The binder covers a mostly helical face of its target, a bacterial transcriptional regulator of the BolA family. One helix runs through the middle of this patch, with loops and a stretch of strand beside it, offering a mixture of charged, polar and hydrophobic side chains. The binder is an antibody Fv, and residues are numbered sequentially along each chain rather than by an antibody convention. Every structure and binding outcome here is a computed prediction, and none has been measured.

The target sequence: MIKVSLQDRIVQGLRDIYTPLFLEVVNDSEQHRGHKGMEGRKMAVGKLETHFTITLVCDAFRNLTRIQRHRHFYDILSKILEKKTYSEIHALSLRLVSPEEFERNL

The starting heavy-chain (VH) and light-chain (VL) sequences: VH: EVKLVESGGGLVQPGGSLKLSCAASGITFNNGFSSWVRQTPEKRLEWVAYIMQNDDDKYYPDTVKGRFTISRDNAKNSLYLQMSSLRSEDTAMYYCARDSPEEPFSFGLYVWGAGTTVTVSS VL: DIQMTQSPSSLSASLGGKVTITCKASQDIKNYLAWYQHKPGKGPRLLIQYASKLAPDIPSRFTGSGSGRDYSFSISNLEPEDIAIYYCLQYNDGPTFGGGTQLEIK

Predicted structure:
Amino acid sequence: MIKVSLQDRIVQGLRDIYTPLFLEVVNDSEQHRGHKGMEGRKMAVGKLETHFTITLVCDAFRNLTRIQRHRHFYDILSKILEKKTYSEIHALSLRLVSPEEFERNL
Amino acid sequence: EVKLVESGGGLVQPGGSLKLSCAASGITFNNGFSSWVRQTPEKRLEWVAYIMQNDDDKYYPDTVKGRFTISRDNAKNSLYLQMSSLRSEDTAMYYCARDSPEEPFSFGLYVWGAGTTVTVSS
Amino acid sequence: DIQMTQSPSSLSASLGGKVTITCKASQDIKNYLAWYQHKPGKGPRLLIQYASKLAPDIPSRFTGSGSGRDYSFSISNLEPEDIAIYYCLQYNDGPTFGGGTQLEIK
């Protein structure tokens, strides 16, 4: 049986729902391991999946405010992930933009 | 036990400043939605600030924009509201709140403190 | 800004009875609506989110319904502890509360 990582589940779920023009999900938990914000969240040996940076570019964002994009995203993420699984996410850095905003580097 | 405790309220004159604090135990502010909500003497609830996991994701209604600043110190497990240029209409009970630790990203404010009173009066 | 019109502003009912409170939004809020109970000396208590989803540990005698701009909240089998102020909250965009409903039990 091949186990699907938390990162892979996030990628697949977001692709299925948003059909994005661009999606990048970066597990940067190791980059934060020694920072003060991560000091209480150090994990045992193995893959640490507590901090993600996500860029999501899709057409649906053209008609949404920044607040609406975040609420939509978190609602979708809560539907993608099991309750126990998303409680393991300690931090998300989100860039939720339209294709036009992405091309302008906004 | 999950608990939020507000402090820093008091009596202040118009034009003055206060900093409210909210200390958490049994829960953290570094995951999910955190907010300040006030209840006016007329018993209206008004949302006054929220902050998400990204410190740049701070939002305010026009009534307080430019005067109030929400912030978070994850090392102290605390949420803050810096208030300046206070007006009589800012008189209220101020609550800190955040979403459920068991259902992060659920969009509801499940966990609330008991509030701290701010009175703005000459 | 999305305005919420909550009715009635106060009401009185008998123990064991049923009451209904309504909120009307100034625009479609896509079921991003919550109901709160607020008692003196305590913070508000979340009862219902997403128009009809009961919050954890809330009794099923609390119900919510509605869609679009028009939402309803009901309490059946009224108990003395239900004396409180009730608020709707839309969170489709910058959150706004209804004006509140004071419930008394005679």
């Amino acid at each position: 049986m091949i186990k699907v990582s938390l990162q892979d589940r996030i990628v697949q779920g977001l692709r299925d729902i948003y059909t994005p023009l661009f999606l990048e999900v970066v597990n940067d938990s190791e980059q934060h391991r020694g920072h003060k914000g991560m000091e209480g969240r150090k994990m045992a040996v193995g893959k640490l999946e507590t901090h993600f940076t996500i860029t999501l570019v899709c057409d649906a964002f053209r008609n949404l405010t920044r607040i609406q994009r975040h609420r939509h995203f978190y609602d979708i993420l809560s539907k993608i992930l099991e309750k126990k699984t998303y409680s393991e996410i300690h931090a998300l850095s989100l860039r939720l933009v339209s294709p036009e905003e992405f091309e302008r580097n906004l | 036990e999950v608990k939020l405790v507000e402090s820093g309220g008091g009596l202040v004159q118009p034009g003055g400043s206060l900093k409210l604090s909210c200390a958490a135990s049994g829960i953290t502010f570094n995951n999910g939605f955190s907010s300040w909500v006030r209840q006016t003497p007329e018993k209206r609830l008004e949302w006054v600030a929220y902050i998400m996991q990204n410190d740049d994701d701070k939002y305010y209604p026009d009534t307080v924009k430019g005067r109030f600043t929400i912030s978070r110190d994850n090392a102290k497990n605390s949420l803050y509201l810096q208030m300046s240029s206070l007006r009589s209409e800012d008189t209220a009970m101020y609550y800190c709140a955040r979403d459920s630790p068991e259902e992060p990203f659920s969009f509801g404010l499940y966990v609330w403190g008991a509030g701290t009173t701010v009175t703005v009066s000459s | 800004d999305i305005q919420m019109t909550q009715s009635p502003s106060s009401l009185s009912a008998s123990l064991g009875g049923k009451v209904t409170i309504t909120c009307k939004a100034s625009q479609d809020i896509k079921n991003y609506l919550a109901w709160y109970q607020h008692k003196p000396g305590k913070g508000p208590r979340l009862l219902i989110q997403y128009a009809s989803k009961l919050a954890p540990d809330i009794p099923s005698r609390f119900t919510g319904s509605g869609s679009g701009r028009d939402y309803s909240f009901s309490i059946s089998n009224l108990e003395p502890e239900d004396i409180a102020i009730y608020y709707c909250l839309q969170y489709n965009d910058g959150p706004t509360f209804g004006g509140g409903t004071q419930l008394e039990i005679k």

At the start, the heavy-chain CDR-H2 loop lies over target R66, I67 and H70, CDR-H3 rests on target R71, Y74 and Y86, and the light-chain CDR-L3 loop reaches target T65 and R71. Each mutant is made from, and compared with, the best design so far, which we call the parent.

Q: What happens if we substitute N to W at light-chain position 92, in CDR-L3?

A: The mutant is predicted to bind more tightly. The asparagine only grazes target Q68, whereas the tryptophan lies against target L64, Q68 and R71. Its broad ring system probably suits a surface made of a leucine and the long stems of two polar side chains. Next door, light-chain D93 gains a hydrogen bond to target Q68. This mutant becomes the parent.

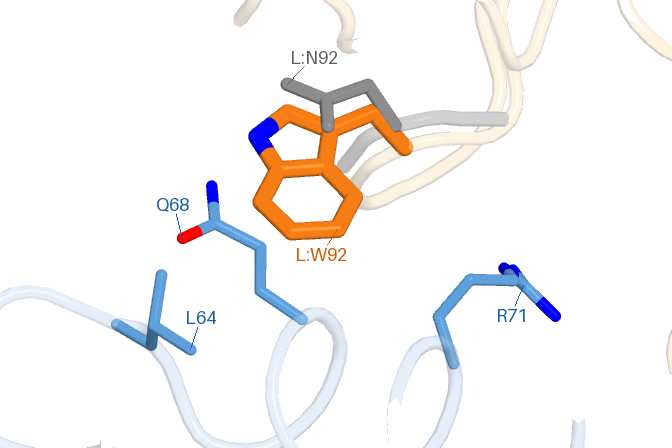
Light-chain N to W at position 92 beside target L64, Q68 and R71, with the old side chain in gray, the new one in orange and target residues in blue. Throughout, dashed lines are the polar contacts of just the one model drawn; some don't hold up in repeat predictions, and the text doesn't count them.

Q: Suppose we combine M to H at heavy-chain position 52, in CDR-H2, with W to L at light-chain position 92?

A: The pair is expected to reduce affinity sharply. In the parent, the methionine rests on target H70 and the tryptophan spans three target residues. The mutant yields no reliable binding arrangement, so there are no new contacts to read. Histidine is more polar and less pliable than methionine, and leucine covers less surface than tryptophan; either could be responsible. We keep the parent.

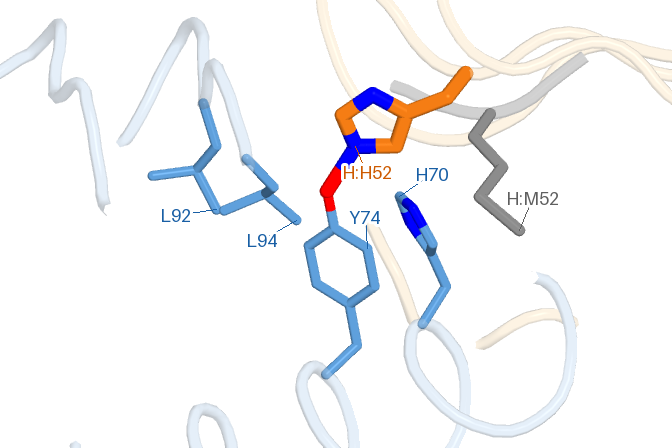
Heavy-chain M to H at position 52, with target H70, Y74, L92 and L94.

Q: How about P to S at heavy-chain position 104, in CDR-H3, together with D to T at light-chain position 93, in CDR-L3?

A: This combination is computed to be unfavorable. The proline leans on target Y86, while the serine finds no lasting partner. The aspartate hydrogen-bonds to target T65 and Q68, while the threonine merely brushes target I67 and Q68. Some contacts appear elsewhere, but others go, including a salt bridge from heavy-chain E102 to target K83. The lost hydrogen bonds are a plausible cause, though the two substitutions cannot be separated. Neither is retained.

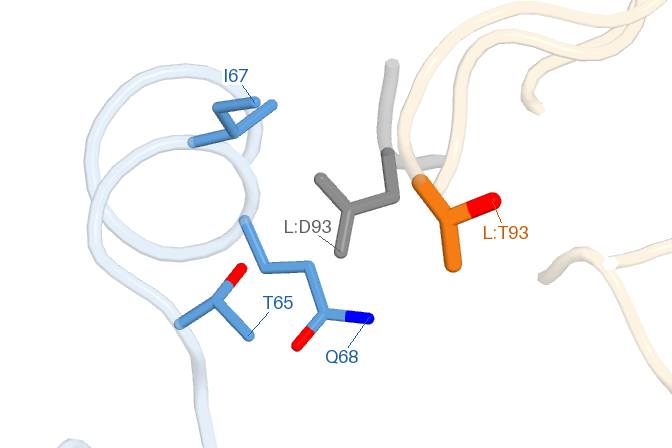
Light-chain D to T at position 93, with target T65, I67 and Q68.

Q: What does W to F at light-chain position 92 do?

A: It is predicted to diminish binding. Phenylalanine still touches target Q68, and its backbone hydrogen-bonds to target R71, but it no longer covers L64 or the R71 side chain. The binder shifts, losing the heavy-chain E102 salt bridge and a hydrogen bond from light-chain Y32 to target D75. Being aromatic is apparently not enough: the reach of the larger ring seems to matter. Tryptophan stays.

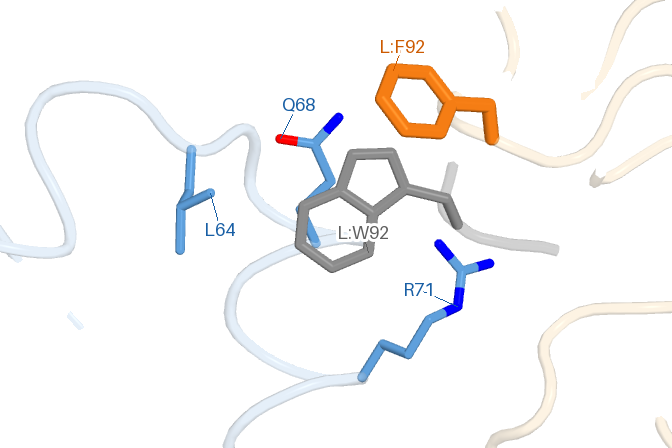
Light-chain W to F at position 92, with target L64, Q68 and R71.

Q: And D to W at light-chain position 93, on its own?

A: The mutant is predicted to bind much more weakly. The parent's aspartate hydrogen-bonds to target T65 and Q68, and with tryptophan the complex cannot be modelled with confidence. A carboxylate is well suited to accepting hydrogen bonds from a hydroxyl and an amide. A bulky ring cannot do that job and may also crowd the site. The parent is unchanged.

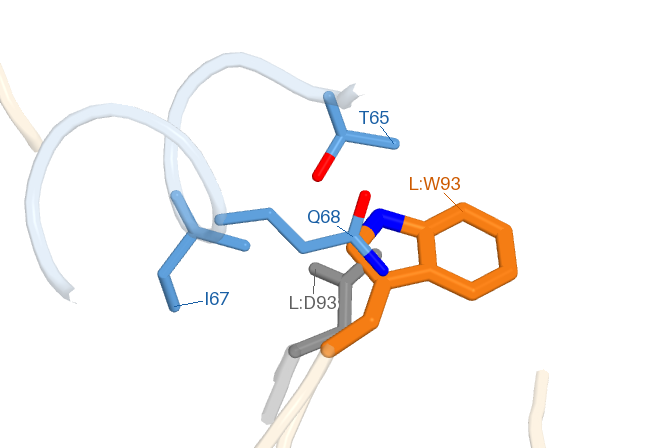
Light-chain D to W at position 93, with target T65, I67 and Q68.

Q: What follows from N to D at heavy-chain position 31, in CDR-H1?

A: Predicted affinity stays about the same. The asparagine skims target I89, and the aspartate settles against the neighboring H90. Heavy-chain Y50 picks up contact with target R71 and heavy-chain Q53 bonds to the backbone of target L92, while the E102 salt bridge disappears. These gains and losses may simply offset one another. We stay with asparagine.

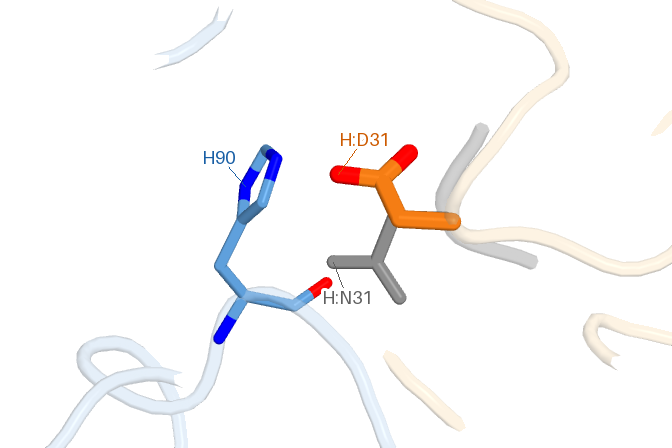
Heavy-chain N to D at position 31 beside target H90, with the old binder laid onto the new pose.

Q: How does Y to E at light-chain position 32, in CDR-L1, fare?

A: It is expected to reduce affinity. The tyrosine lies against target R71 and hydrogen-bonds to target D75; the glutamate replaces both interactions with a salt bridge to R71. Despite new heavy-chain contacts, light-chain W92 loses its hold on R71, and light-chain D93 loses its bond to target Q68. A salt bridge need not repay the loss of a ring against arginine, particularly when it puts a negative charge near D75. The substitution is dropped.

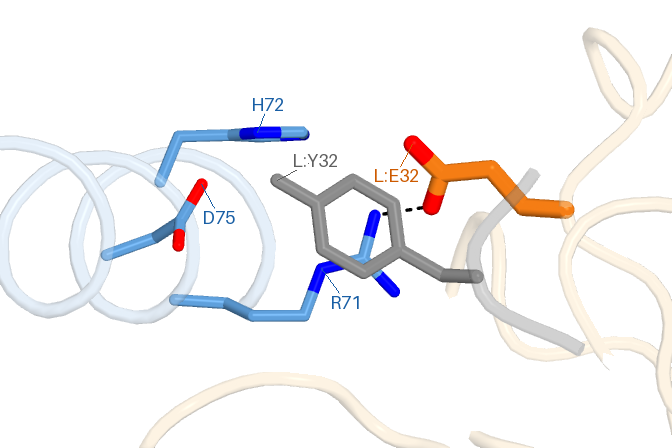
Light-chain Y to E at position 32, with target R71, H72 and D75.

Q: What if we pair P to G at heavy-chain position 104 with Y to F at light-chain position 32?

A: Together they are expected to enhance affinity. Glycine keeps only a faint touch on target Y86, where proline makes firmer contact. Phenylalanine gives up the hydrogen bond to target D75 but lies against both D75 and R71. The binder repositions, and three polar contacts form: heavy-chain D99 makes a salt bridge with target R71, light-chain Y50 hydrogen-bonds to target D75, and heavy-chain N31 bonds to the backbone of target H90.

Glycine may let CDR-H3 relax while phenylalanine preserves the ring that glutamate lacks, but neither can be credited alone. Both pass into the new parent.

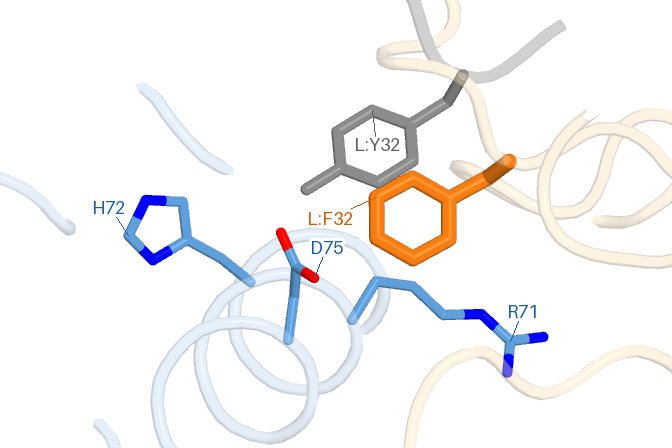
Light-chain Y to F at position 32, with target R71, H72 and D75.

Q: Now take Y to R at heavy-chain position 50 and Y to K at heavy-chain position 59, both in CDR-H2. What results?

A: The prediction is that they are very harmful to binding. Both tyrosines press on target I67 in the parent, and the mutant has no dependable docked structure. It presumably suffers from removing two rings from a hydrophobic side chain, from bringing positive charges toward target R66 and R71, or from both. The tyrosines remain.

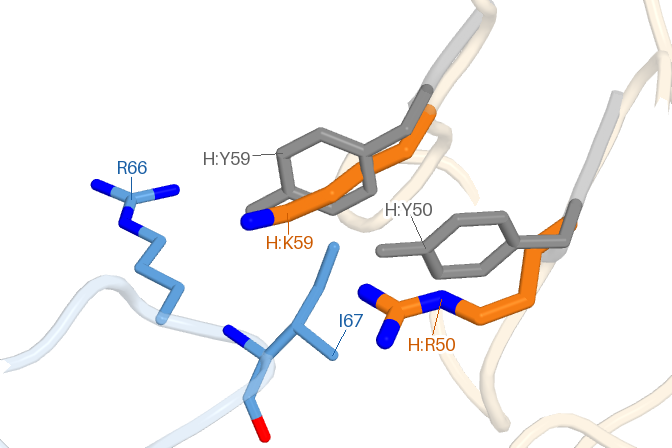
Heavy-chain Y to R at position 50 and Y to K at position 59, laid onto the parent's pose, with target R66 and I67.

Q: What about M to N at heavy-chain position 52 with W to Q at light-chain position 92?

A: Binding is predicted to be far weaker. The methionine now touches target I67 as well as H70, and the tryptophan still spans target L64, Q68 and R71. With two smaller amides in their place, no convincing complex emerges. Lost hydrophobic coverage is a reasonable explanation, though we cannot divide it between the sites. The parent stands.

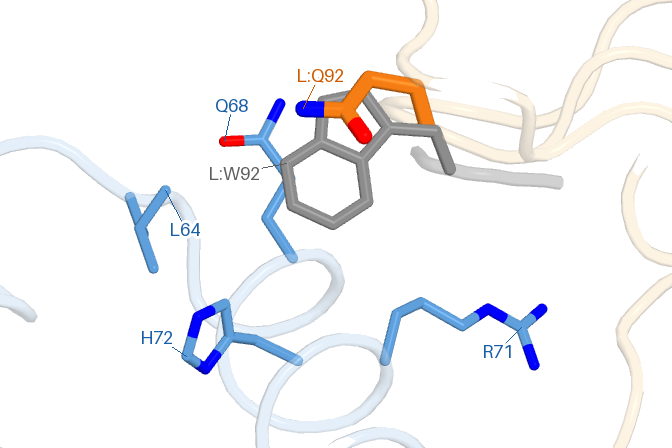
Light-chain W to Q at position 92, laid onto the parent's pose, with target L64, Q68, R71 and H72.

Q: Consider F to L at heavy-chain position 33, in CDR-H1, with M to V at heavy-chain position 52. How do they compare with the parent?

A: They are computed to be strongly unfavorable. Phenylalanine contacts target H70 and R71, but leucine reaches only R71. Methionine contacts target I67 and H70, but valine reaches only H70. Both replacements are hydrophobic, which suggests that length and shape count too: each original side chain bridges two target residues. Neither substitution is carried forward.

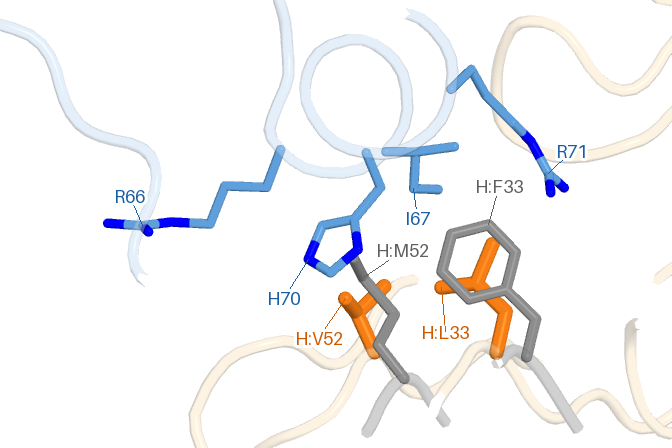
Heavy-chain M to V at position 52 and F to L at position 33, with target R66, I67, H70 and R71.

Q: What do we get from F to W at heavy-chain position 107, in CDR-H3, plus D to Y at light-chain position 93?

A: A steep fall in affinity is expected. In the parent, the phenylalanine sits on target Y74 and the aspartate bonds to target T65 and Q68; the mutant cannot be placed reliably. Since a large ring at position 93 is already predicted to be very damaging by itself, the tyrosine could account for this. We learn little about tryptophan at 107, and keep the parent.

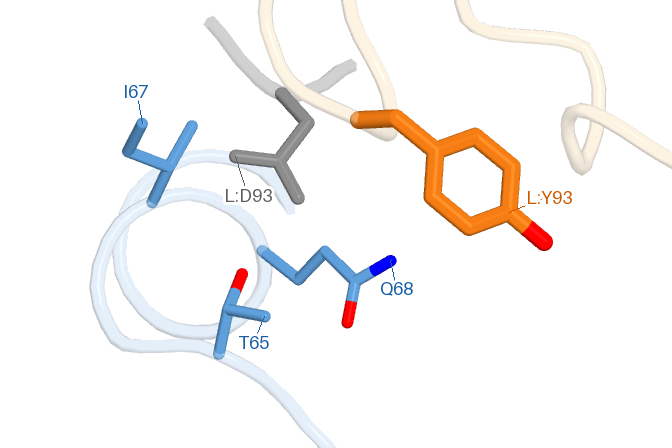
Light-chain D to Y at position 93, with target T65, I67 and Q68.

Q: And F to Q at heavy-chain position 107?

A: This substitution is predicted to boost binding. Where phenylalanine contacts only target Y74, glutamine lies against both Y74 and R71 and adds a hydrogen bond to the R71 backbone. Its slender stem seems to supply enough packing, while its amide offers polar chemistry that a phenyl ring lacks. The mutant becomes the parent.

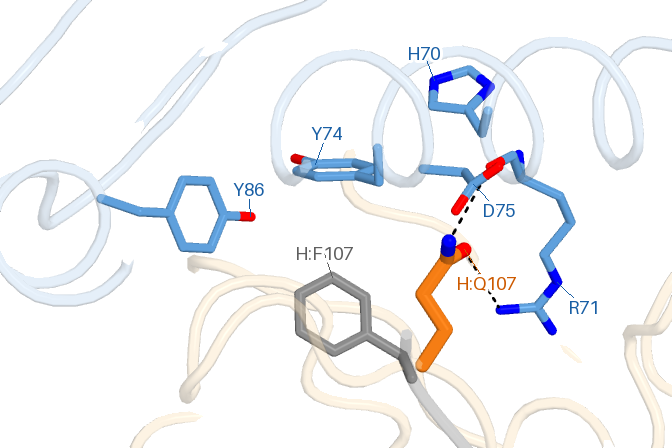
Heavy-chain F to Q at position 107, with target H70, R71, Y74, D75 and Y86.

Q: What is the effect of N to Q at heavy-chain position 31?

A: It is predicted to be harmless, with no clear benefit. Both amides rest on target A91. Light-chain W92 gains contact with target H72, while heavy-chain Q53 loses a hydrogen bond to target Y74. Together with the aspartate result, this suggests a position that tolerates modest polar changes. Asparagine is kept.

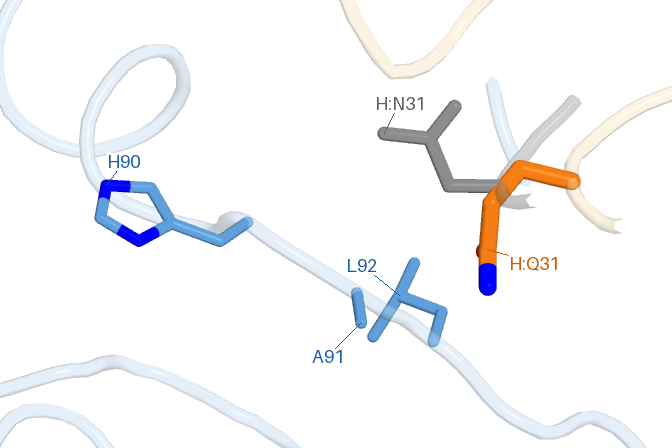
Heavy-chain N to Q at position 31, with target H90, A91 and L92.

Q: How does D to L at light-chain position 93 turn out?

A: It is expected to reduce affinity greatly. The aspartate both touches and hydrogen-bonds to target T65 and Q68, and the leucine mutant gives no trustworthy complex. Leucine branches much as aspartate does but cannot form side-chain hydrogen bonds, so bulk alone is unlikely to explain the pattern at this position. The carboxylate itself appears to matter, and the parent is retained.

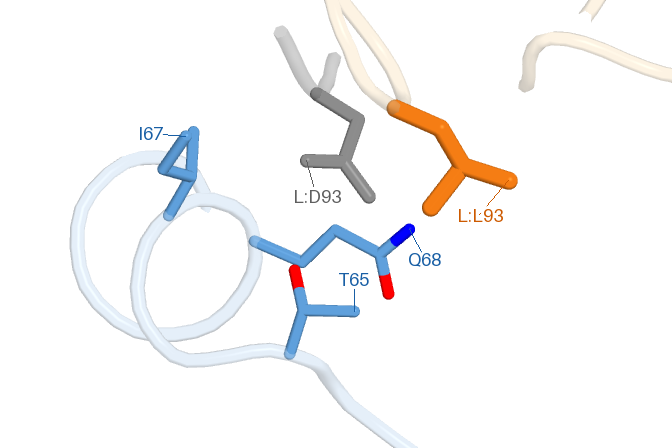
Light-chain D to L at position 93, laid onto the parent's pose, with target T65, I67 and Q68.

The best design overall carries four substitutions: N to W at position 92 and Y to F at position 32 in the light chain, and P to G at position 104 and F to Q at position 107 in the heavy chain. It is predicted to bind much more tightly than the starting design, although confidence in its modelled interface is only moderate.

Its sequences are: VH: EVKLVESGGGLVQPGGSLKLSCAASGITFNNGFSSWVRQTPEKRLEWVAYIMQNDDDKYYPDTVKGRFTISRDNAKNSLYLQMSSLRSEDTAMYYCARDSPEEGFSQGLYVWGAGTTVTVSS VL: DIQMTQSPSSLSASLGGKVTITCKASQDIKNFLAWYQHKPGKGPRLLIQYASKLAPDIPSRFTGSGSGRDYSFSISNLEPEDIAIYYCLQYWDGPTFGGGTQLEIK

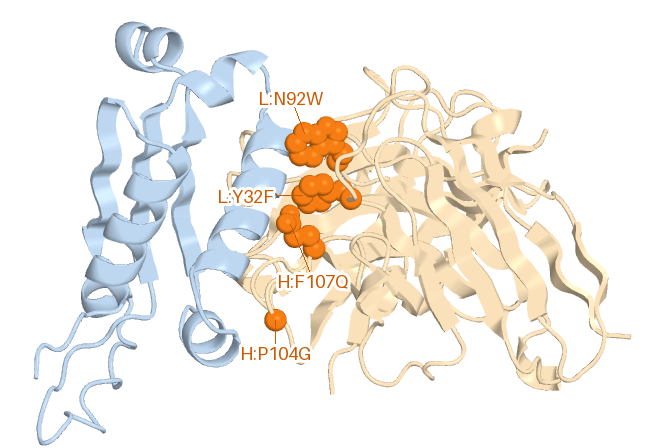
The whole final complex, with the target in pale blue, the binder in pale orange and the side chains that differ from the start as orange spheres.

So what does this target want from a binder? The predictions favor surrounding target R71 with several kinds of partner: rings at light-chain 32 and 92, a salt bridge from heavy-chain D99, and a glutamine at heavy-chain 107 that bonds to its backbone. Tryptophan is the preferred residue at light-chain 92, where it also reaches target L64 and Q68. Beside it, light-chain 93 calls for aspartate to hydrogen-bond with target T65 and Q68.

Over target I67 and H70, the predictions favor keeping heavy-chain F33, Y50, M52 and Y59, though these are only ever changed in pairs. Likewise, glycine at heavy-chain 104 and phenylalanine at light-chain 32 are supported only as a combination. Heavy-chain 31 accepts asparagine, aspartate or glutamine about equally.

The things to avoid, on these predictions, are hydrophobic or aromatic side chains at light-chain 93, smaller ones at light-chain 92, an acid in place of the ring at light-chain 32, and shortened or positively charged side chains over target I67 and H70.